# Fitting a minibinder to a DUF1579 protein

The target was a DUF1579 domain-containing protein from unclassified Armatimonadota. Its site was a methionine-rich surface of strands and loops that also carried aromatic and charged side chains.

Target sequence, possibly one domain of the protein: MTRRLVAGLMLVAGLVPALNAQESPLAAPPKELDQIKWMVGQWSGTMSSTMGDIKTVMDIQPAMGGHYYQFNSKNTLGDMTVDEVVYLTYDPKMSKFRIWAFASWGGPARTEAGDYKDDKLVTVSDPWEVMGMTMVSRSTLAKAEGDKMEFILEFKEGDNWKKDGGGLLTRTR

Starting design, a helical minibinder of 64 residues: MSEADRAIKAIALPFLKIAKKRHPEMVKELEAAKTDEELDKIYEKYIPKSLILAALIKAYAKFR

Predicted complex (target, then binder):
Amino acid sequence: MTRRLVAGLMLVAGLVPALNAQESPLAAPPKELDQIKWMVGQWSGTMSSTMGDIKTVMDIQPAMGGHYYQFNSKNTLGDMTVDEVVYLTYDPKMSKFRIWAFASWGGPARTEAGDYKDDKLVTVSDPWEVMGMTMVSRSTLAKAEGDKMEFILEFKEGDNWKKDGGGLLTRTR
Amino acid sequence: MSEADRAIKAIALPFLKIAKKRHPEMVKELEAAKTDEELDKIYEKYIPKSLILAALIKAYAKFR
């Protein structure tokens, strides 16, 4: 019974308009996401870090019916490559942008919350583990001149923020 | 070794390889350390320099 009902729901060309007309429309995407639509596209650059230079390629696109932006990045430090997928949205109850980040080294998502102001998205992580050590990070994505985006990564040390890395990404599409 | 410990080691080993080139003085200190107390002193030295390097030292101490 249950499998037949699921198959019936997923069935038949033209069902999408009927499903949309049944009861109520889905909620519209948060309008606050329009503030960061300039990030949409493809980007590349070399970031500095305490561990050396990181070559980054990043693709930022609307996802999930426009309710999110999805970031897909490939980050290469020496012989090590880390893929990352990030989902970004706006949470009206918190009045904050929210982030879930998944990296190819595994483990639970890093989550973050923050604000967009003066062409700058600044987010602070919930506590997350880096090599078994719990840290709090702050990330900045800022619009820069010449179709560039600046990235800054900081870690919280006591009451202060200490820069670990950053650099410029240049739009490639 | 637990699944969590294996995952930490899998991340830390590539970082140690990179650190040998990027931070050779730290890696020499780690390789010379013979006790957990010596590793703790190196850890404390590196906390104000870089939390990433400090995390790497903690991982090294666990899996050396």

Structures and binding effects alike were predicted from modelled interfaces, and none was measured. Each candidate carried substitutions in the binder and was compared with the current lead, initially the starting design.

## Helix 4 and the middle of helix 1

Leu51Trp enlarged a helix 4 residue that rested on target Met135. Predicted affinity decreased. The indole spread across target Met133, Thr134, Met135 and Phe155, but binder Ile52 lost Met135, suggesting that the ring displaced its neighbour.

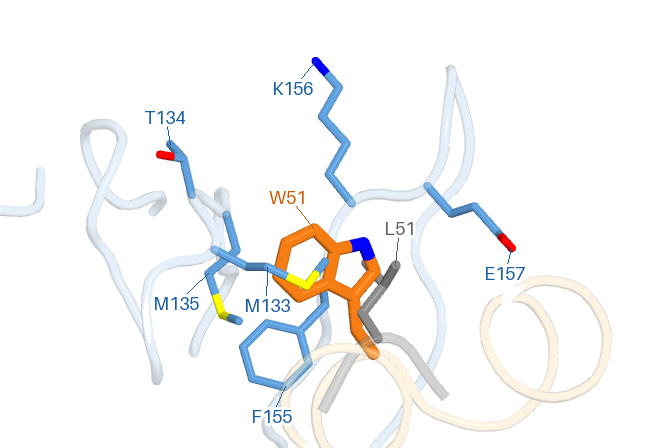
Leu51Trp beside target Met133, Thr134, Met135 and Phe155, with the old side chain gray, the new one orange and target residues blue. Throughout, dashed lines are the polar contacts of just the one model drawn; only those that persist from model to model count as bonds in the text.

Ile11Met and Ile18Val altered helix 1, where Ile11 touched target Trp105 and Met131, and Ile18 touched target Met51, Leu77 and Met80. The candidate performed about equally in silico and was not kept. Methionine added target Val130 while valine gave up Met80, so gain and loss may have cancelled.

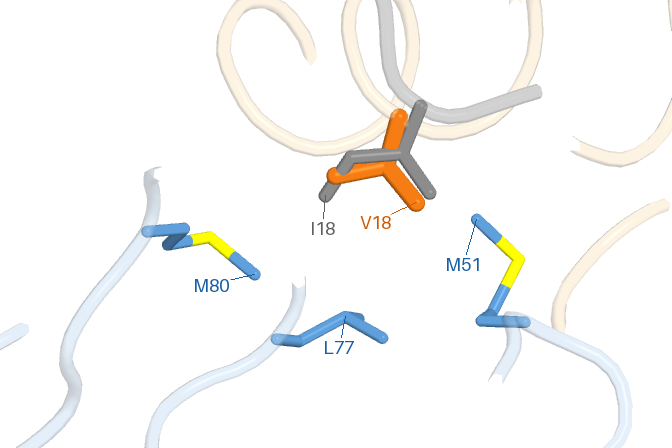
Ile18Val beside target Met51, Leu77 and Met80.

Ala55Val added bulk against target Met131 and Met133. By the model, this candidate was less likely to bind. Valine also reached target Val130 and Met135, but its branched side chain may have suited the helix or the available space poorly.

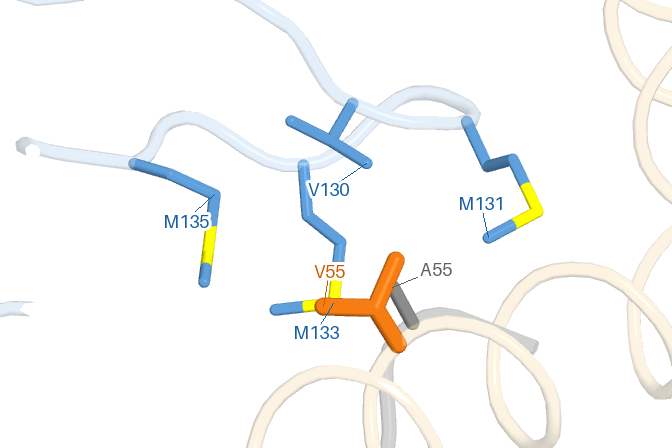
Ala55Val among target Val130, Met131, Met133 and Met135.

Ile52Met replaced a side chain lying against target Met51, Met135 and Phe155. Predicted affinity was essentially unchanged, and the current lead stayed. Methionine met target Val130 and Phe155, apparently trading one hydrophobic fit for a comparable one.

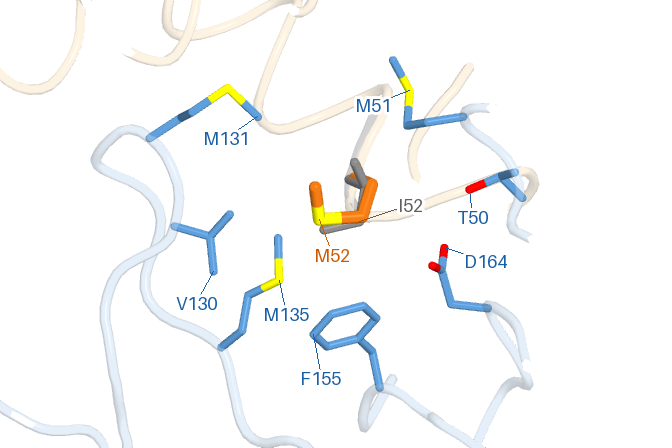
Ile52Met near target Met51, Val130, Met135 and Phe155.

## Around the target's Met51 loop

Ala19Val came with His23Leu. Binder Ala19 only grazed target Met51, while His23, in a loop, hydrogen-bonded to the backbone of target Thr50. The pair underperformed severely in silico, with no reliable placement on the target. Leucine could not supply that hydrogen bond, and valine may have crowded helix 1, but the effects were not separated.

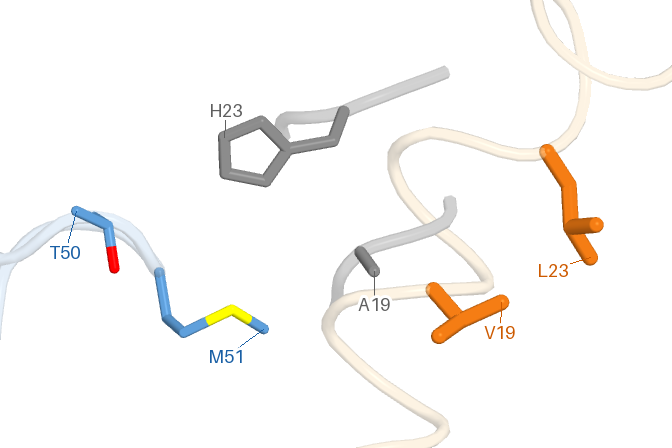
His23Leu and Ala19Val, laid onto the earlier design's pose, beside target Thr50 and Met51.

Pro14Gly and Ile52Asn changed, respectively, a contact with target Met80 and the packing against target Met51, Met135 and Phe155. Predicted affinity decreased sharply. Glycine scarcely reached Met80, while asparagine kept Phe155 and hydrogen-bonded to target Asp164. New polar contacts probably could not repay lost hydrophobic packing or a more flexible helix.

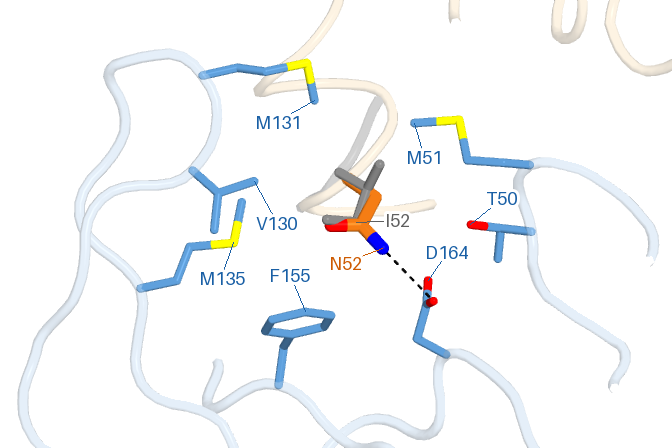
Ile52Asn near target Met51, Met135, Phe155 and Asp164.

Ala19Leu and Tyr43Leu replaced residues that merely brushed target Met51 and Met133, respectively. The model found the candidate far less likely to bind and gave no dependable pose. Such marginal contacts did not explain the result, which may have reflected disturbed packing within the binder.

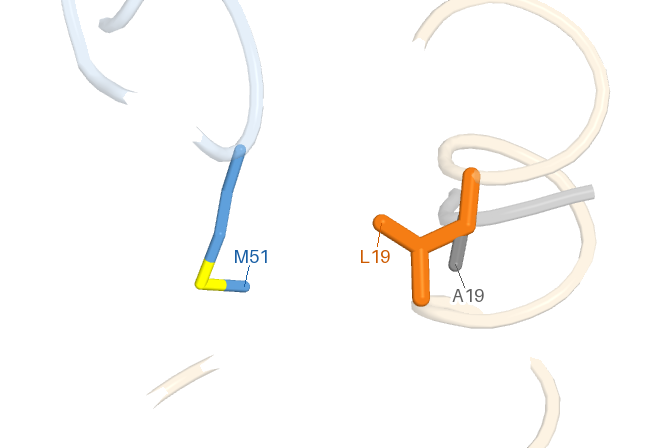
Ala19Leu beside target Met51.

## The target's Phe155 strand and Met131 loop

Leu51Pro and Ile52Phe remodelled the start of helix 4, where both old residues touched target Met135, and Ile52 also met target Met51 and Phe155. This candidate outperformed the starting design in silico and became the current lead. Proline lay against target Phe155, Glu157 and Lys162, and phenylalanine against target Met51, Val130, Met131 and Phe155. The ring plausibly filled the hydrophobic patch better, and proline is usually tolerated in a helix's first turn, but neither could be credited alone.

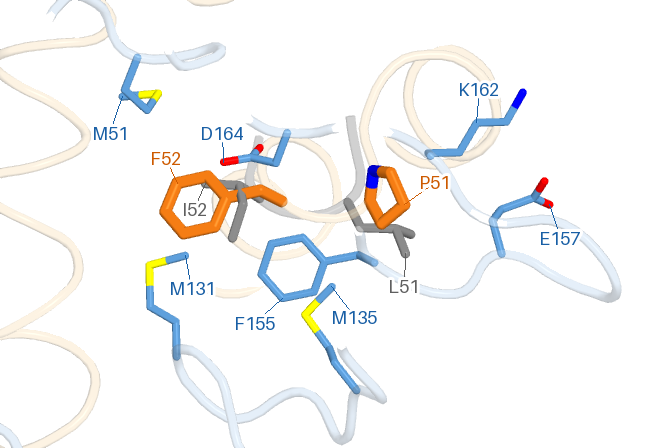
Ile52Phe and Leu51Pro near target Met51, Met131, Phe155, Glu157 and Lys162.

Ile8Ser and Ala12Met changed two helix 1 residues touching target Met131, with Ile8 also against Gly132. Predicted affinity increased, and both were carried forward. Each still touched Met131, serine hydrogen-bonded to the Gly132 backbone, and binder Lys17 recovered a salt bridge to target Asp79 lost in the preceding step. The polar contacts, fuller packing by methionine, or both may have helped.

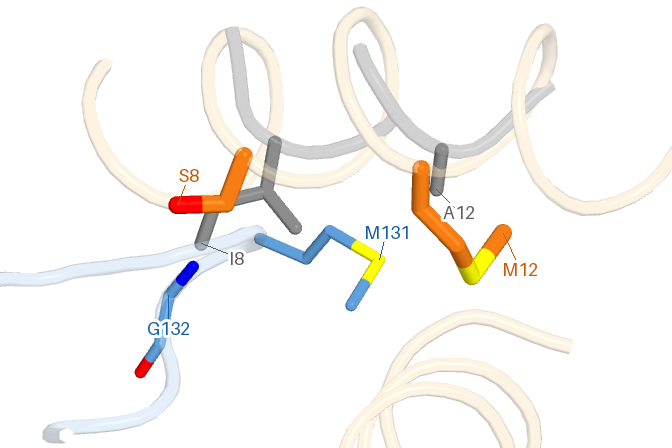
Ile8Ser and Ala12Met beside target Met131 and Gly132.

Ala19Ile, at the fringe of target Met51, was paired with Leu56Met, at a contact with target Met131. The candidate underperformed greatly in silico and could not be placed with confidence. Valine, leucine and isoleucine at binder position 19 had now all accompanied this result, suggesting a need for a small residue, although none was tested alone.

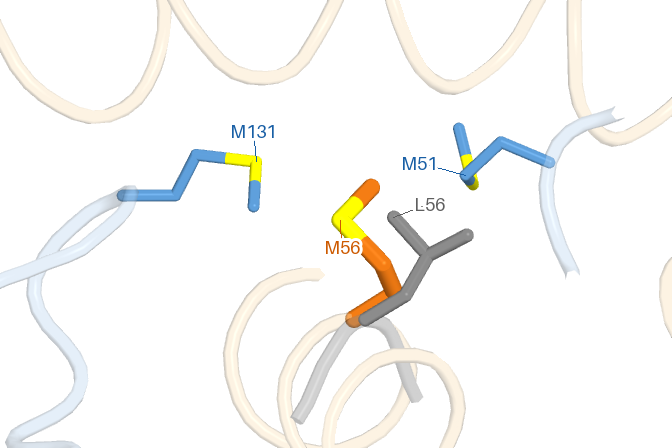
Leu56Met near target Met51 and Met131.

Phe15Ile and Phe63Leu removed two rings. Binder Phe15 spanned target Met51, Leu77, Met80, Trp105 and Met131, whereas Phe63 hardly reached Met131. A large decrease in predicted affinity followed. Isoleucine retained only Met80 and Met131, and position 63 stayed peripheral, making the lost reach of Phe15 the likelier cause.

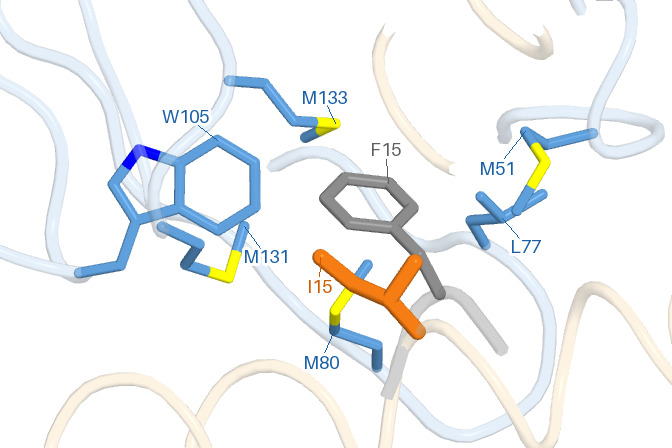
Phe15Ile among target Met51, Leu77, Met80, Trp105 and Met131.

Pro48Asn and Phe52Tyr came together. The backbone of binder Pro48 hydrogen-bonded to target Lys162, while Phe52 nestled among target Met51, Val130, Met131 and Phe155. Binding became much less likely, by the model. The backbone bond survived, but tyrosine exchanged Met131 for target Asp164. Burying a hydroxyl may have been costly, as may losing proline's rigidity.

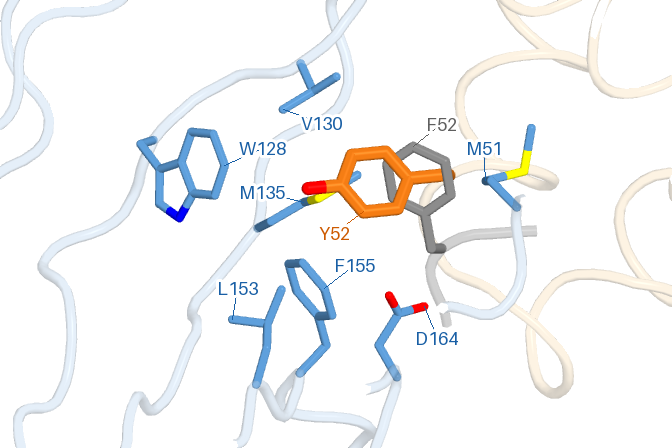
Phe52Tyr near target Met51, Val130, Phe155 and Asp164.

## Along the flanks of helices 1 and 4

Pro14Lys replaced the helix 1 proline resting on target Met80. The candidate outperformed the current lead in silico and took its place. Lysine touched the same methionine, so the contacts offered no explanation. A more regular helix was plausible, since lysine favors helices far more than proline or the glycine tried earlier.

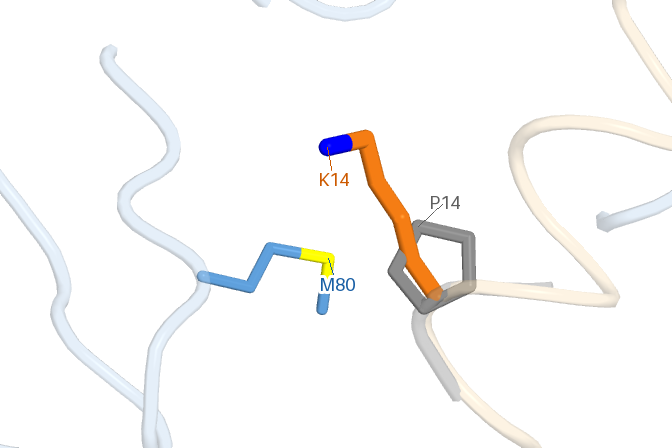
Pro14Lys beside target Met80.

Ser8Arg exchanged the serine that touched target Met131 and bonded to the Gly132 backbone. Predicted affinity held about level, and serine was retained. Arginine lay against both residues and formed a salt bridge with target Glu129, perhaps offsetting the lost hydrogen bond.

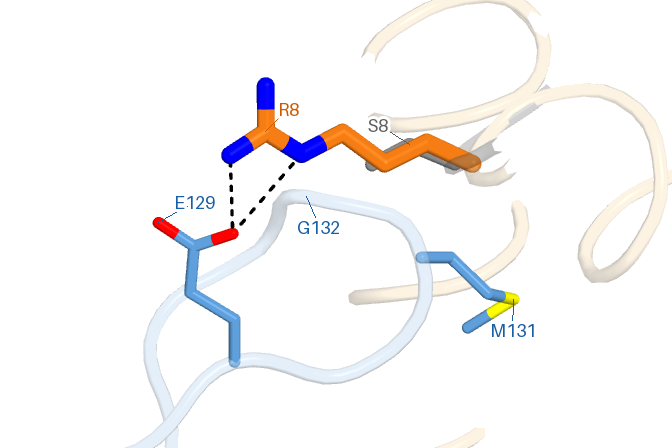
Ser8Arg near target Glu129, Met131 and Gly132.

Lys58Arg altered a helix 4 contact with target Met133. By the model, binding was about as likely as before, so lysine stayed. Arginine kept the contact, presumably because either long side chain could lie along the methionine.

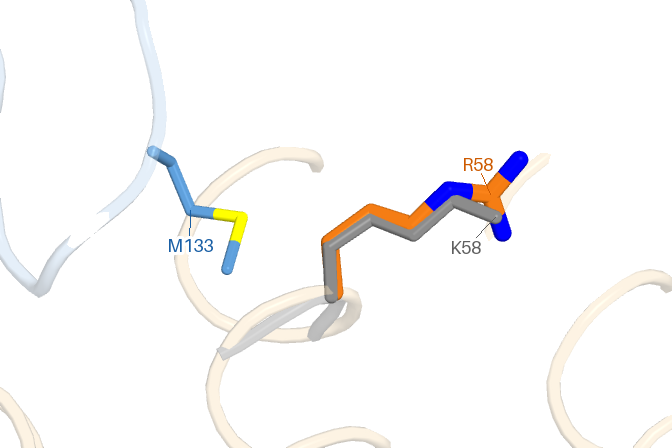
Lys58Arg beside target Met133.

Met12Ile and Ile18Asn changed residues touching, respectively, target Met131 and target Met51, Leu77 and Met80. The pair underperformed by a wide margin in silico. Asparagine kept only Leu77, and although isoleucine still met Met131, binder Ser8 lost its hold on that loop. A polar amide probably suited the hydrophobic patch poorly, but either substitution could have contributed.

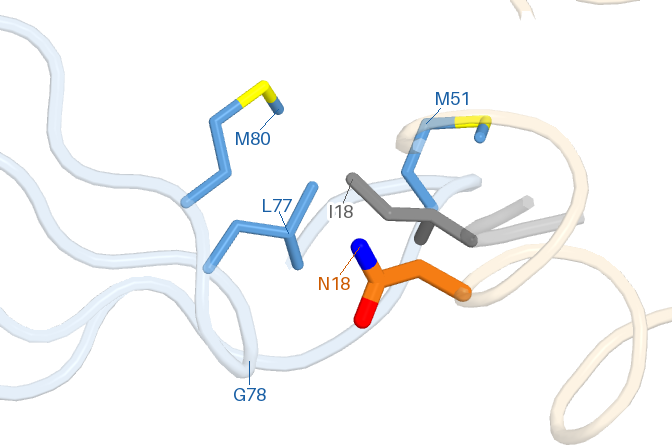
Ile18Asn beside target Met51, Leu77 and Met80.

Pro51Trp replaced the proline against target Phe155, Glu157 and Lys162. Predicted affinity decreased. Tryptophan missed Lys162, while binder Phe52 lost target Val130 and binder Ala55 lost target Met135. As with Leu51Trp, the large ring seemed to unsettle its neighbours.

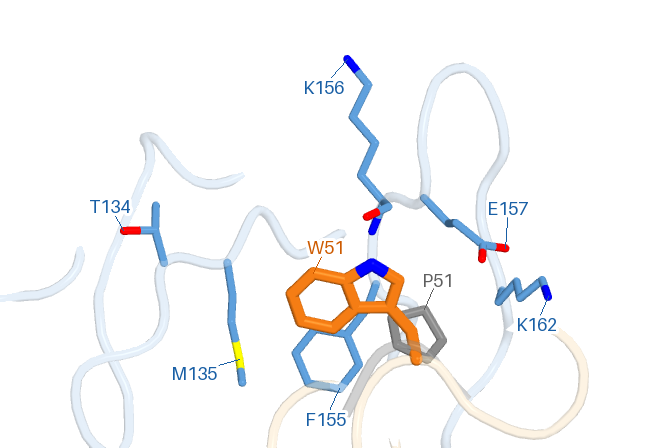
Pro51Trp near target Met135, Phe155, Glu157 and Lys162.

Arg22Asn shortened a helix 1 side chain lying over target Met51 and Gly52. It roughly matched the current lead in silico and was not adopted. Asparagine hydrogen-bonded to the backbone of target Met51, which may have compensated for the lost packing.

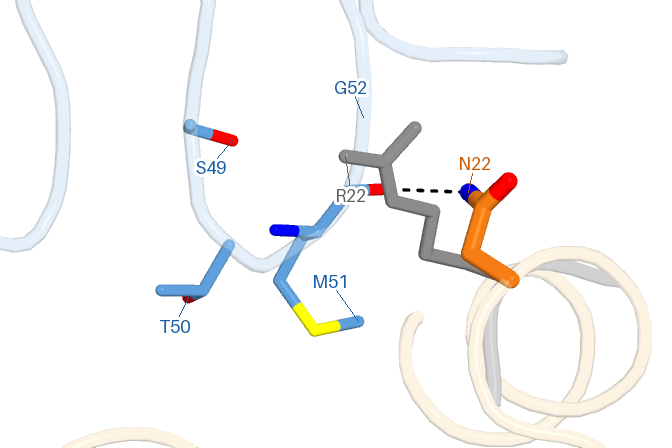
Arg22Asn beside target Thr50, Met51 and Gly52.

## The whole interface

The best design was the Pro14Lys candidate, which also carried Ile8Ser, Ala12Met, Leu51Pro and Ile52Phe. By the model, it was far more likely to bind than the starting design, and its interface was predicted with confidence.

Final sequence: MSEADRASKAIMLKFLKIAKKRHPEMVKELEAAKTDEELDKIYEKYIPKSPFLAALIKAYAKFR

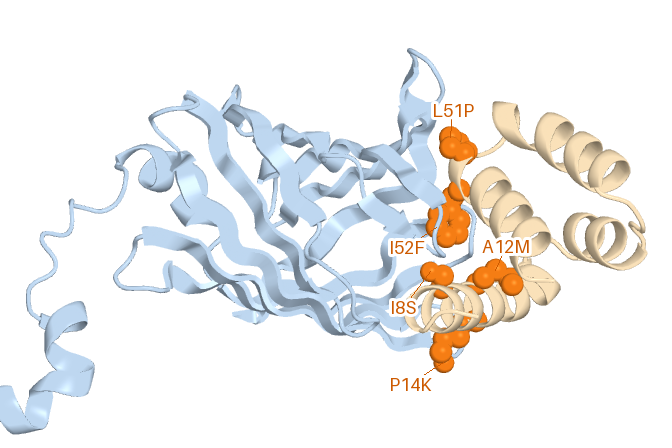
The final complex, with the target pale blue, the binder pale orange and side chains that differ from the start as orange spheres.

The predictions favored a hydrophobic centre, with binder Phe15, Ile18 and Phe52 covering the target's methionines and the neighbouring Leu77, Trp105, Val130 and Phe155. Around it, they favored a compact proline at binder position 51, helix-forming lysine at 14, and methionine at 12 together with serine or arginine at 8 for a polar contact near the target's Met131 loop. Binder positions 22 and 58 tolerated the polar alternatives tried.

The predictions disfavored tryptophan at binder position 51 and valine in place of Ala55. With less certainty, because the substitutions came in pairs, they also argued against enlarging Ala19, removing the Phe15 ring or the His23 hydrogen bond, and placing polar groups at 18 or 52.